# Editing a minibinder against a DUF4403 family protein

The target was a DUF4403 family protein from an Acidobacteriota bacterium, possibly a single domain of it. Its modelled binding site spanned helices, strands and loops, with aromatic, aliphatic and charged side chains.

Target sequence: MHKYLSAILIAIAASASAFGQRADVAITLDEAFFDAFLDSIYKNFEPPQFSIAGNRTADPDLAVASISPRASLYWIKGEPDQAASTCDQSVRILREMNGVRTAVRFRDGRILIPLAYEGNYSPPFVGCVDFAGWADAVLDLEFDRDGQRLIGRVRVAKVNLNGTGGVGSNLIARLLQGSIDRRLNPIEVVKLDSISFGFPVQSGGTMRMKAVAAVPEVLPGAIRIRVTYDFVKG

Starting minibinder, 77 residues: MKFSKRDIKILLMLIDIAIKEREESSSEISEEEAEENKEILELLRKNKEKILKYIDEDTYKDLEKLLEKWIKEFEEQ

Predicted starting complex, target first:
């Protein structure tokens, strides 16, 4: 009697586990979260800085690597006449410029990113050109099923350069968009494997919490990312 | 009269940036994209040289007329 009851219970349990289990976890981040994050970055670190074309990538990991002790020796070896140059050919993202604060905003189902910036560049035969201004960007999020990741694409909506009266703003925006498309887009926001977890069970096996989808939803004043998990034998 | 010396320097900056970025294009560009890219590069280089020549010859009135024409044509695309 107990043998048959045990076999029936095992068969029922095996049947239930054969269909898989799905659960959703939602993370909601509001505009205040991003404001605090940005405030902390600008309080504790130099403004994010990116090299302009033809020098090197604007990779933050490469920029961090250049602050190493080896980078300090590199600066010491610089030529004295090179020390007279002040044109580093870069863009810095500022916290604020002319009443525009660098931010993340959620409006009308879109992720809006107003940006304040300044920088310099030295085209041949022109000398160092200093510039500053602001831009409006849009971040489009998409779940890439084939890549098993959440990706983003930056789209430049508007650019304003200080002191130009808006002349050539469309040209600037198109050139910037082309650069973003070649160098930045698509951005990998999160890979599903990076948010999947395994844990041991008493019997010596592994249970895996496998992320199978990450779906962004833009809410008024916030973003919600819904991650769907399967619980599978790992 | 709408174009300051600073406006011209900013335009030259943007053209030079666009040239260098397209020169750094990866090998992932298709043959069609590579041919289109080559045509755009030649146009950008030609326009850069024209602007520089007007500056060197101190013919800013003629340059302002040229720039007004180019910006209008570019924005209509």
């Amino acid at each position: 009697m107990h043998k048959y009851l045990s076999a029936i219970l095992i068969a029922i349990a095996a049947s239930a586990s054969a269909f898989g289990q799905r659960a959703d976890v939602a993370i909601t981040l509001d505009e205040a979260f991003f404001d605090a994050f940005l405030d902390s970055i600008y309080k504790n670190f130099e403004p994010p800085q990116f090299s302009i074309a033809g020098n090197r990538t604007a990779d933050p990991d490469l920029a961090v690597a250049s602050i190493s002790p080896r980078a300090s020796l590199y600066w010491i070896k610089g030529e004295p006449d090179q020390a007279a140059s002040t044109c580093d050919q870069s863009v810095r993202i500022l916290r604020e410029m002319n009443g525009v604060r660098t931010a993340v905003r959620f409006r009308d189902g879109r992720i809006l990113i107003p940006l304040a910036y300044e920088g310099n560049y030295s085209p041949p035969f022109v000398g160092c050109v200093d510039f500053a201004g602001w831009a409006d960007a849009v971040l489009d999020l998409e779940f890439d099923r084939d890549g098993q990741r959440l990706i983003g694409r930056v789209r430049v909506a508007k650019v304003n350069l200080n002191g130009t009266g808006g002349v050539g703003s469309n040209l600037i925006a198109r050139l910037l968009q082309g650069s973003i498309d070649r160098r930045l887009n698509p951005i990998e926001v999160v890979k599903l494997d990076s948010i999947s977890f395994g844990f041991p069970v008493q019997s010596g096996g592994t249970m895996r919490m496998k992320a199978v989808a990450a779906v962004p939803e833009v809410l008024p004043g916030a973003i919600r990312i819904r991650v769907t998990y399967d619980f599978v034998k790992g | 009269m709408k174009f300051s010396k600073r406006d011209i320097k900013i335009l030259l900056m943007l053209i030079d940036i666009a040239i260098k970025e397209r020169e750094e294009s990866s090998s992932e560009i298709s043959e069609e994209e590579a041919e289109e890219n080559k045509e755009i590069l030649e146009l950008l280089r030609k326009n850069k040289e024209k602007i520089l020549k007007y500056i060197d010859e101190d013919t800013y009135k003629d340059l302002e007329k040229l720039l007004e024409k180019w910006i209008k044509e570019f924005e209509e695309q």

All structures and binding outcomes here were computed, not measured.

## Round 1: Leu12Ala and Met13Phe

The starting design, the first reference, had no reliable placement on the target, so the contacts of these first-helix residues were unknown. With both edits, predicted binding moved downward. The variant was also unplaced, leaving no structural explanation.

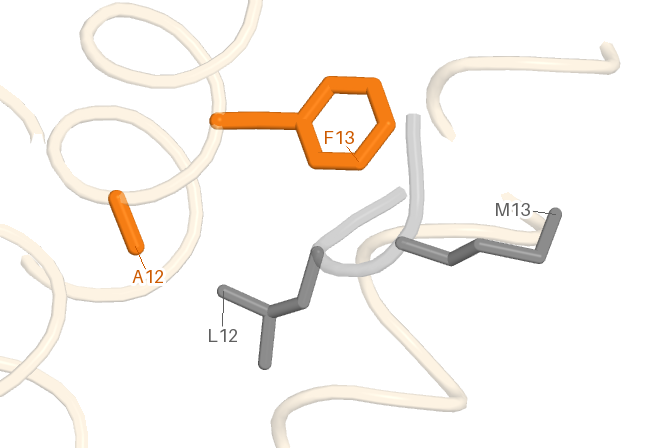
Leu12Ala and Met13Phe, with old side chains gray and new ones orange; target residues, elsewhere blue, are too distant to appear. Only one of the repeated predictions is pictured each time, with dashes for its possible hydrogen bonds; only those that persist from model to model count as bonds in the text.

## Round 2: Glu21Phe

Binder Glu21, also on the first helix, had no known partners. With phenylalanine there, the binder was predicted to be a looser partner. No dependable pose emerged to show why.

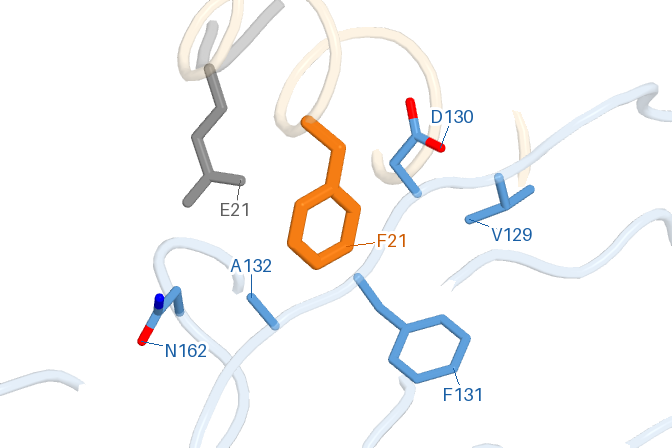
Glu21Phe with target Val129, Asp130 and Phe131.

## Round 3: Asp7Glu and Met13Pro

Two first-helix residues with unknown contacts changed together. Binding was expected to decrease relative to the reference. The pose stayed unresolved; proline may have disrupted the helix, but its effect was not isolated.

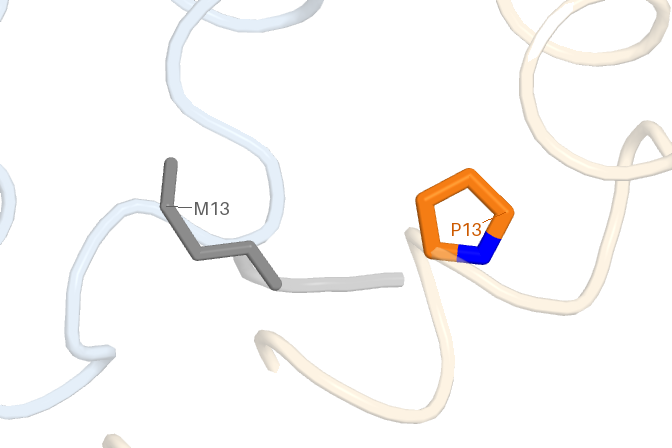
Met13Pro, with no target residue near enough to draw.

## Round 4: Lys48Tyr

Tyrosine replaced Lys48 on the second helix of the still unplaced binder. The prediction was a large improvement, and this variant became the reference. In the now defined pose, Tyr48 rested against target Pro123 and hydrogen-bonded to the backbone of target Pro124. Tyrosine plausibly suited this loop by offering a ring to the proline and a hydroxyl to the backbone.

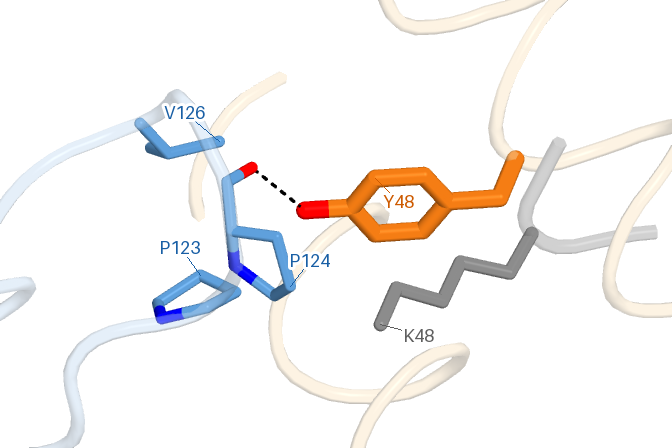
Lys48Tyr with target Pro123, Pro124 and Val126.

## Round 5: Lys9Val and Tyr48Asp

Binder Lys9, on the first helix, lay against target Val126 and Val129, while Tyr48 held the proline pair. Together, the edits severely compromised predicted affinity. Val9 kept both valine contacts, but Asp48 found no lasting partner and the pose shifted. Losing the tyrosine was the likelier cause, though the edits were not separated.

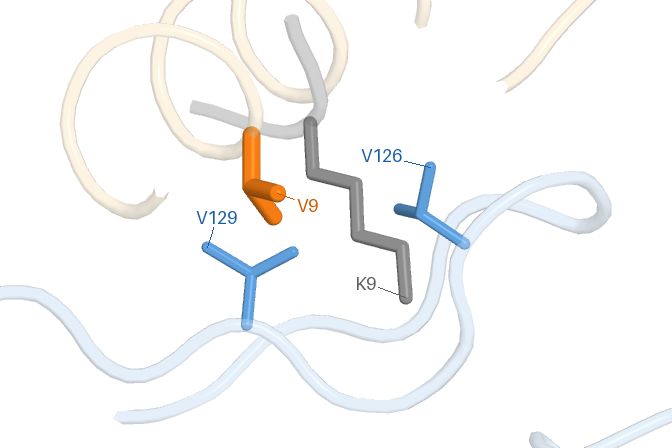
Lys9Val with target Val126 and Val129.

## Round 6: Tyr48Phe

This edit removed only the hydroxyl from binder Tyr48, the partner of target Pro123 and Pro124. It greatly impaired modelled binding. Phe48 met target Phe125 and Val126 instead, without the hydrogen bond, and binder Ile55 lost target Val126. The hydroxyl therefore seemed important for positioning the ring.

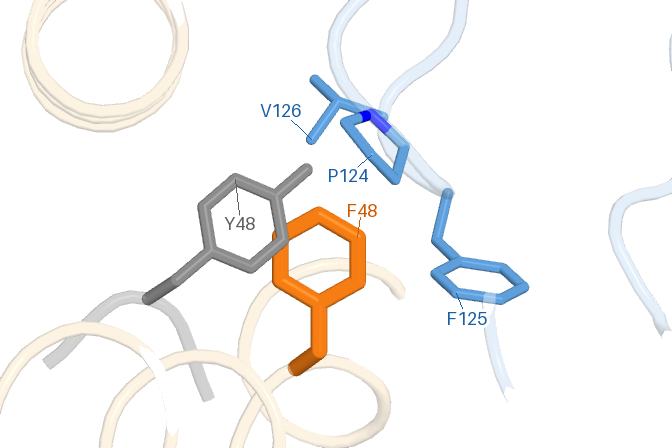
Tyr48Phe with target Pro124, Phe125 and Val126.

## Round 7: Ile55Arg

Ile55, in a binder loop, touched target Val126. With arginine, predicted binding showed no clear movement, and the reference stood. Arg55 hydrogen-bonded to the backbone of target Phe125, while binder Phe74 gained target Leu171, Arg174 and Leu175. These gains may merely have offset the lost nonpolar contact.

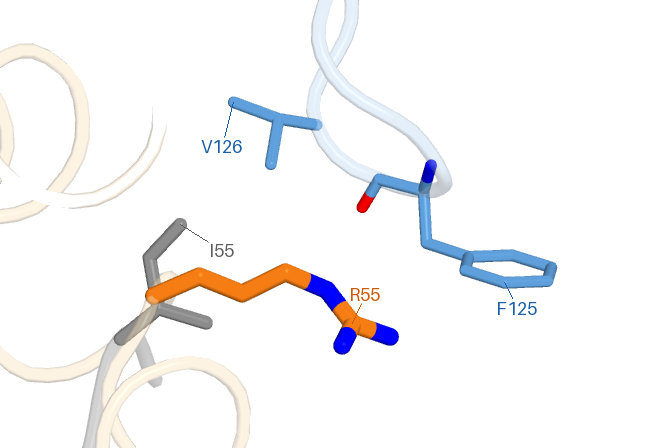
Ile55Arg with target Phe125 and Val126.

## Round 8: Phe74Tyr

Phe74, on the binder's third helix, only grazed target Arg174. With tyrosine, the binder was computed to be an essentially unchanged partner, and the edit was dropped. Tyr74 leaned on target Leu175, apparently too peripheral a contact to matter.

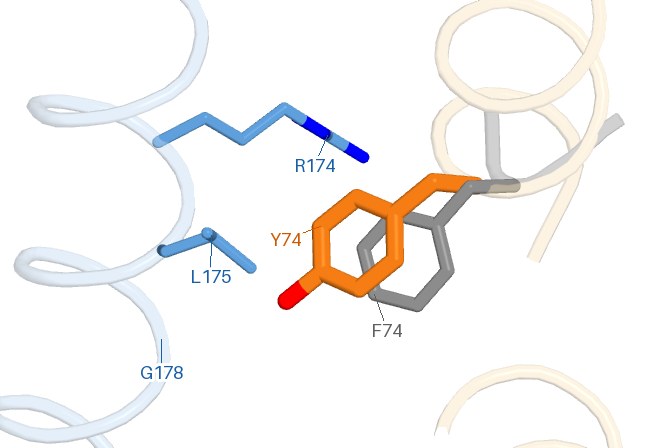
Phe74Tyr with target Arg174, Leu175 and Gly178.

## Round 9: Met13Phe

Binder Met13 nestled among target Tyr121, Val129 and Phe131. With phenylalanine, binding was expected to fall far below the reference. Phe13 kept both aromatic neighbours but traded Val129 for target Ile52, and binder Tyr48 lost target Pro123. A rigid ring probably fitted this patch less well than flexible methionine.

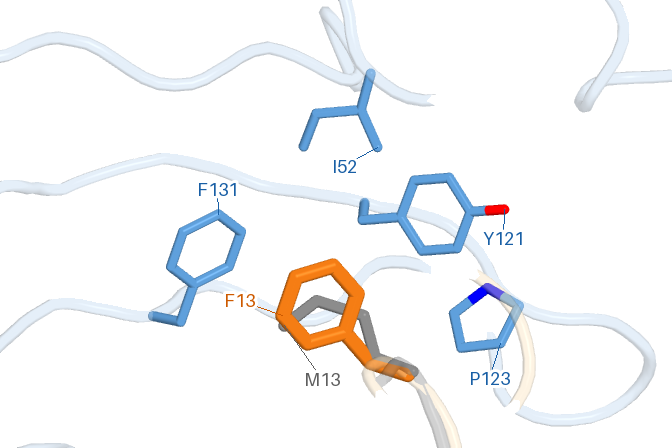
Met13Phe with target Ile52, Tyr121, Pro123 and Phe131.

## Round 10: Tyr48Met

Methionine replaced the binder tyrosine that engaged target Pro123 and Pro124. This was a predicted setback. Met48 made no persistent contact, the pose moved, and binder Leu52 and Ile55 lost target Phe125 and Val126, respectively. Alongside aspartate and phenylalanine, this suggested that the reference pose needed both ring and hydroxyl.

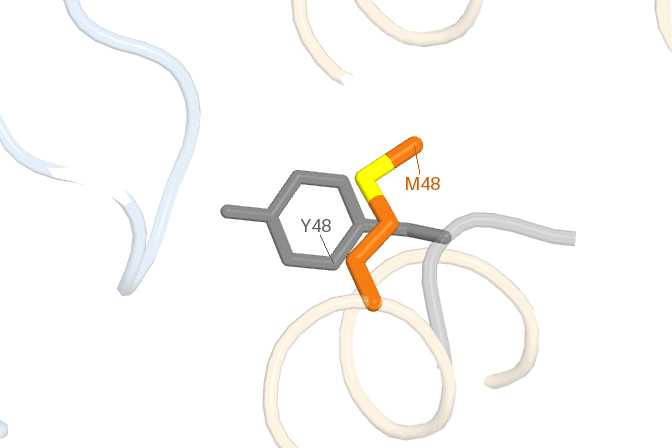
Tyr48Met, with no target residue within drawing range.

## Round 11: Leu12Tyr

Binder Leu12 sat against target Val126. Introducing tyrosine sharply reduced computed affinity. The binder could no longer be placed reliably; crowding of the target loop was possible, but no contacts were available to confirm it.

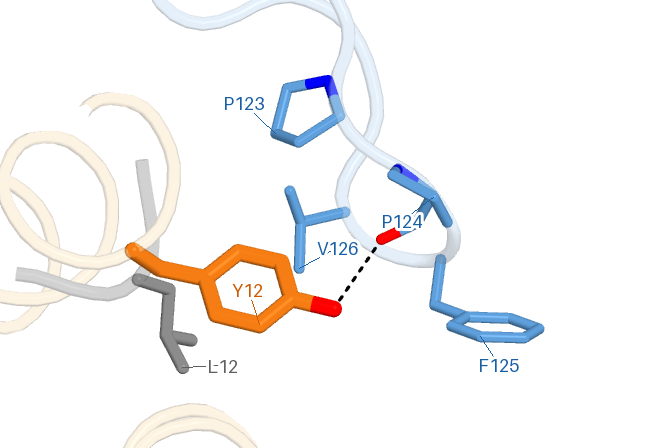
Leu12Tyr with target Pro123, Pro124, Phe125 and Val126.

## Round 12: Ile17Thr and Glu21Tyr

On the binder's first helix, Ile17 contacted target Ile52 and Tyr121, and Glu21 contacted target Ala53 and Ser179. The paired edits badly impaired predicted binding. Thr17 only brushed Tyr121, while Tyr21 lay against target Gly178 and Arg182. A smaller, polar residue may have weakened hydrophobic packing at position 17, though either edit could have been responsible.

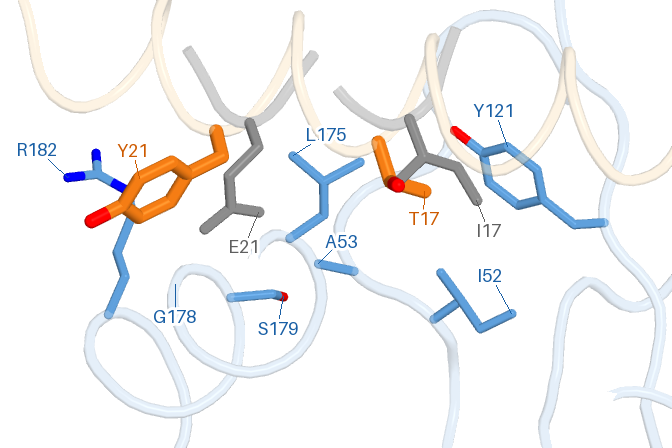
Ile17Thr and Glu21Tyr with target Ile52, Tyr121, Gly178 and Arg182.

## Round 13: Ile17Tyr

Binder Ile17, beside target Ile52 and Tyr121, now changed alone. The predicted direction of binding was downward. Tyr17 hydrogen-bonded to target Ser179, binder Glu21 gained a salt bridge to target Arg182, and binder Phe74 reached target Leu175. These additions apparently did not repay the lost nonpolar packing.

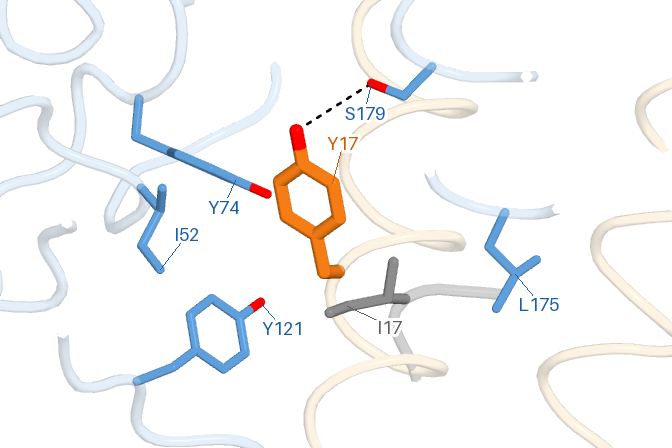
Ile17Tyr with target Ile52, Tyr121 and Ser179.

## Round 14: Leu14Lys and Glu21Gln

Binder Leu14, on the first helix, touched target Ile172, and Glu21 touched target Ala53 and Ser179. With both edits, the binder was modelled as a much looser partner. No trustworthy pose remained. Placing a charge against isoleucine was a plausible cause, but Glu21Gln could not be excluded.

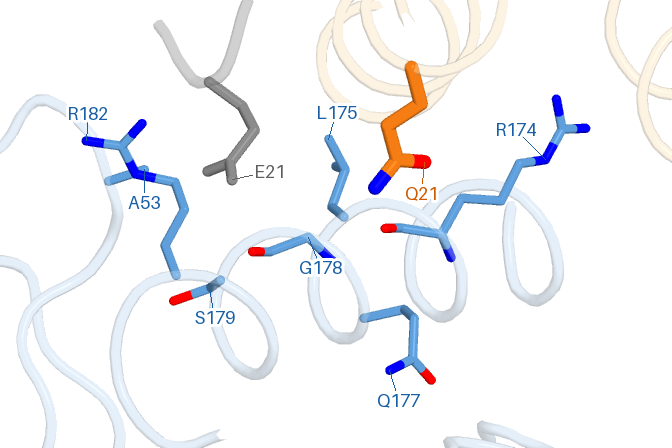
Glu21Gln with target Ala53, Arg174, Ser179 and Arg182.

## Round 15: Ile17Leu and Glu49Pro

Binder Ile17 lay against target Ile52 and Tyr121, while Glu49, on the second helix, had no consistent target contact. Binding was expected to increase greatly, and this variant became the reference.

Leu17 bridged target Tyr121 and Leu175, and Pro49 had no stable partner. The pose shifted, bringing binder Phe3, Leu14 and Glu21 onto target Thr164, Leu161 and Leu171, respectively. Binder Tyr48 lost both proline contacts, and binder Leu52 left target Phe125. Leucine may have fitted the hydrophobic surface better, or proline may have reshaped the second helix; neither was tested alone.

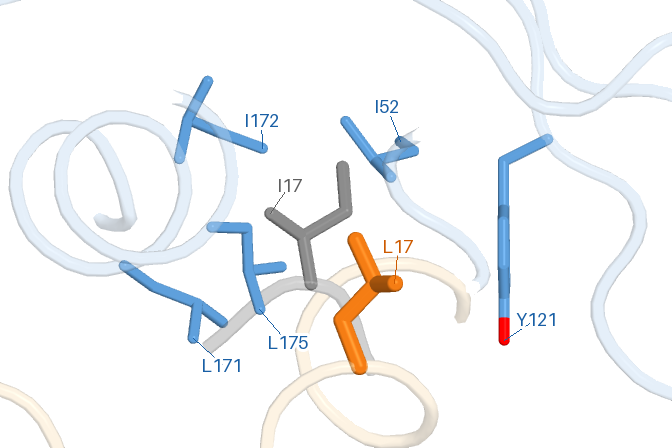
Ile17Leu with target Ile52, Tyr121 and Leu175.

## Round 16: Ile55Arg and Ile71Gln

Binder Ile55 now rested on target Phe125, while Ile71, on the third helix, made no regular target contact. The pair was a large predicted setback. Neither new residue engaged the target, and the pose shifted. Despite some new contacts, binder Glu21, Glu23 and Glu32 lost target Leu171, Ile67 and Asn170, respectively. Since Ile55Arg had been neutral earlier, the changed pose or Ile71Gln might explain the difference.

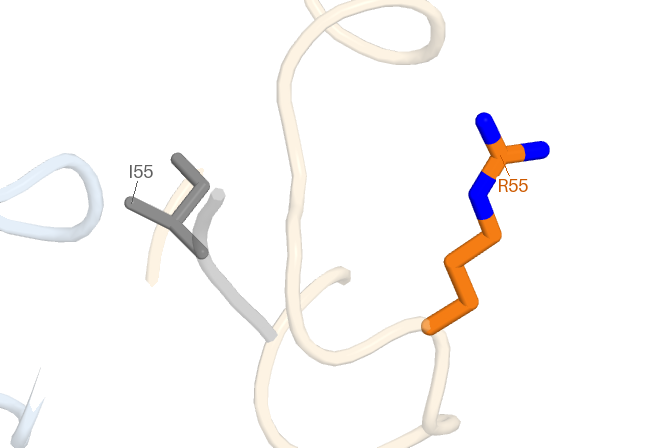
Ile55Arg, with no target residue close enough to show.

## The design with Ile17Leu, Lys48Tyr and Glu49Pro

The best design came from round 15 and carried these three edits. It had a confidently modelled interface and was predicted to bind far better than the start.

Final sequence: MKFSKRDIKILLMLIDLAIKEREESSSEISEEEAEENKEILELLRKNYPKILKYIDEDTYKDLEKLLEKWIKEFEEQ

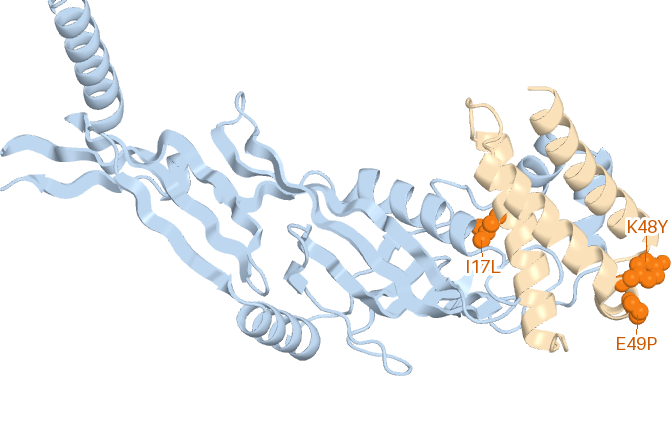
The final complex, with the target pale blue, the binder pale orange, and Ile17Leu, Lys48Tyr and Glu49Pro as orange spheres.

## What the target wanted from a binder

The predictions favored nonpolar, non-aromatic side chains at the centre of the binder's first helix: Met13 against target Tyr121, Val129 and Phe131; Leu14 against target Leu161, Leu171 and Ile172; and Leu17 against target Tyr121 and Leu175.

Polar contacts surrounded this core, though their individual value was untested. Binder Asp16 and Lys20 hydrogen-bonded to target Tyr121. Binder Glu21, Glu32 and Glu36 formed salt bridges with target Arg174, as binder Asp62 did with target Arg70.

Tyrosine was favored at binder position 48 in the earlier pose, but its role after the final shift was uncertain. The predictions argued against aromatic replacements at binder positions 12, 13 and 17 and, less conclusively, against charge at 14 or a small polar residue at 17. Extra contacts from position 74 brought no predicted gain.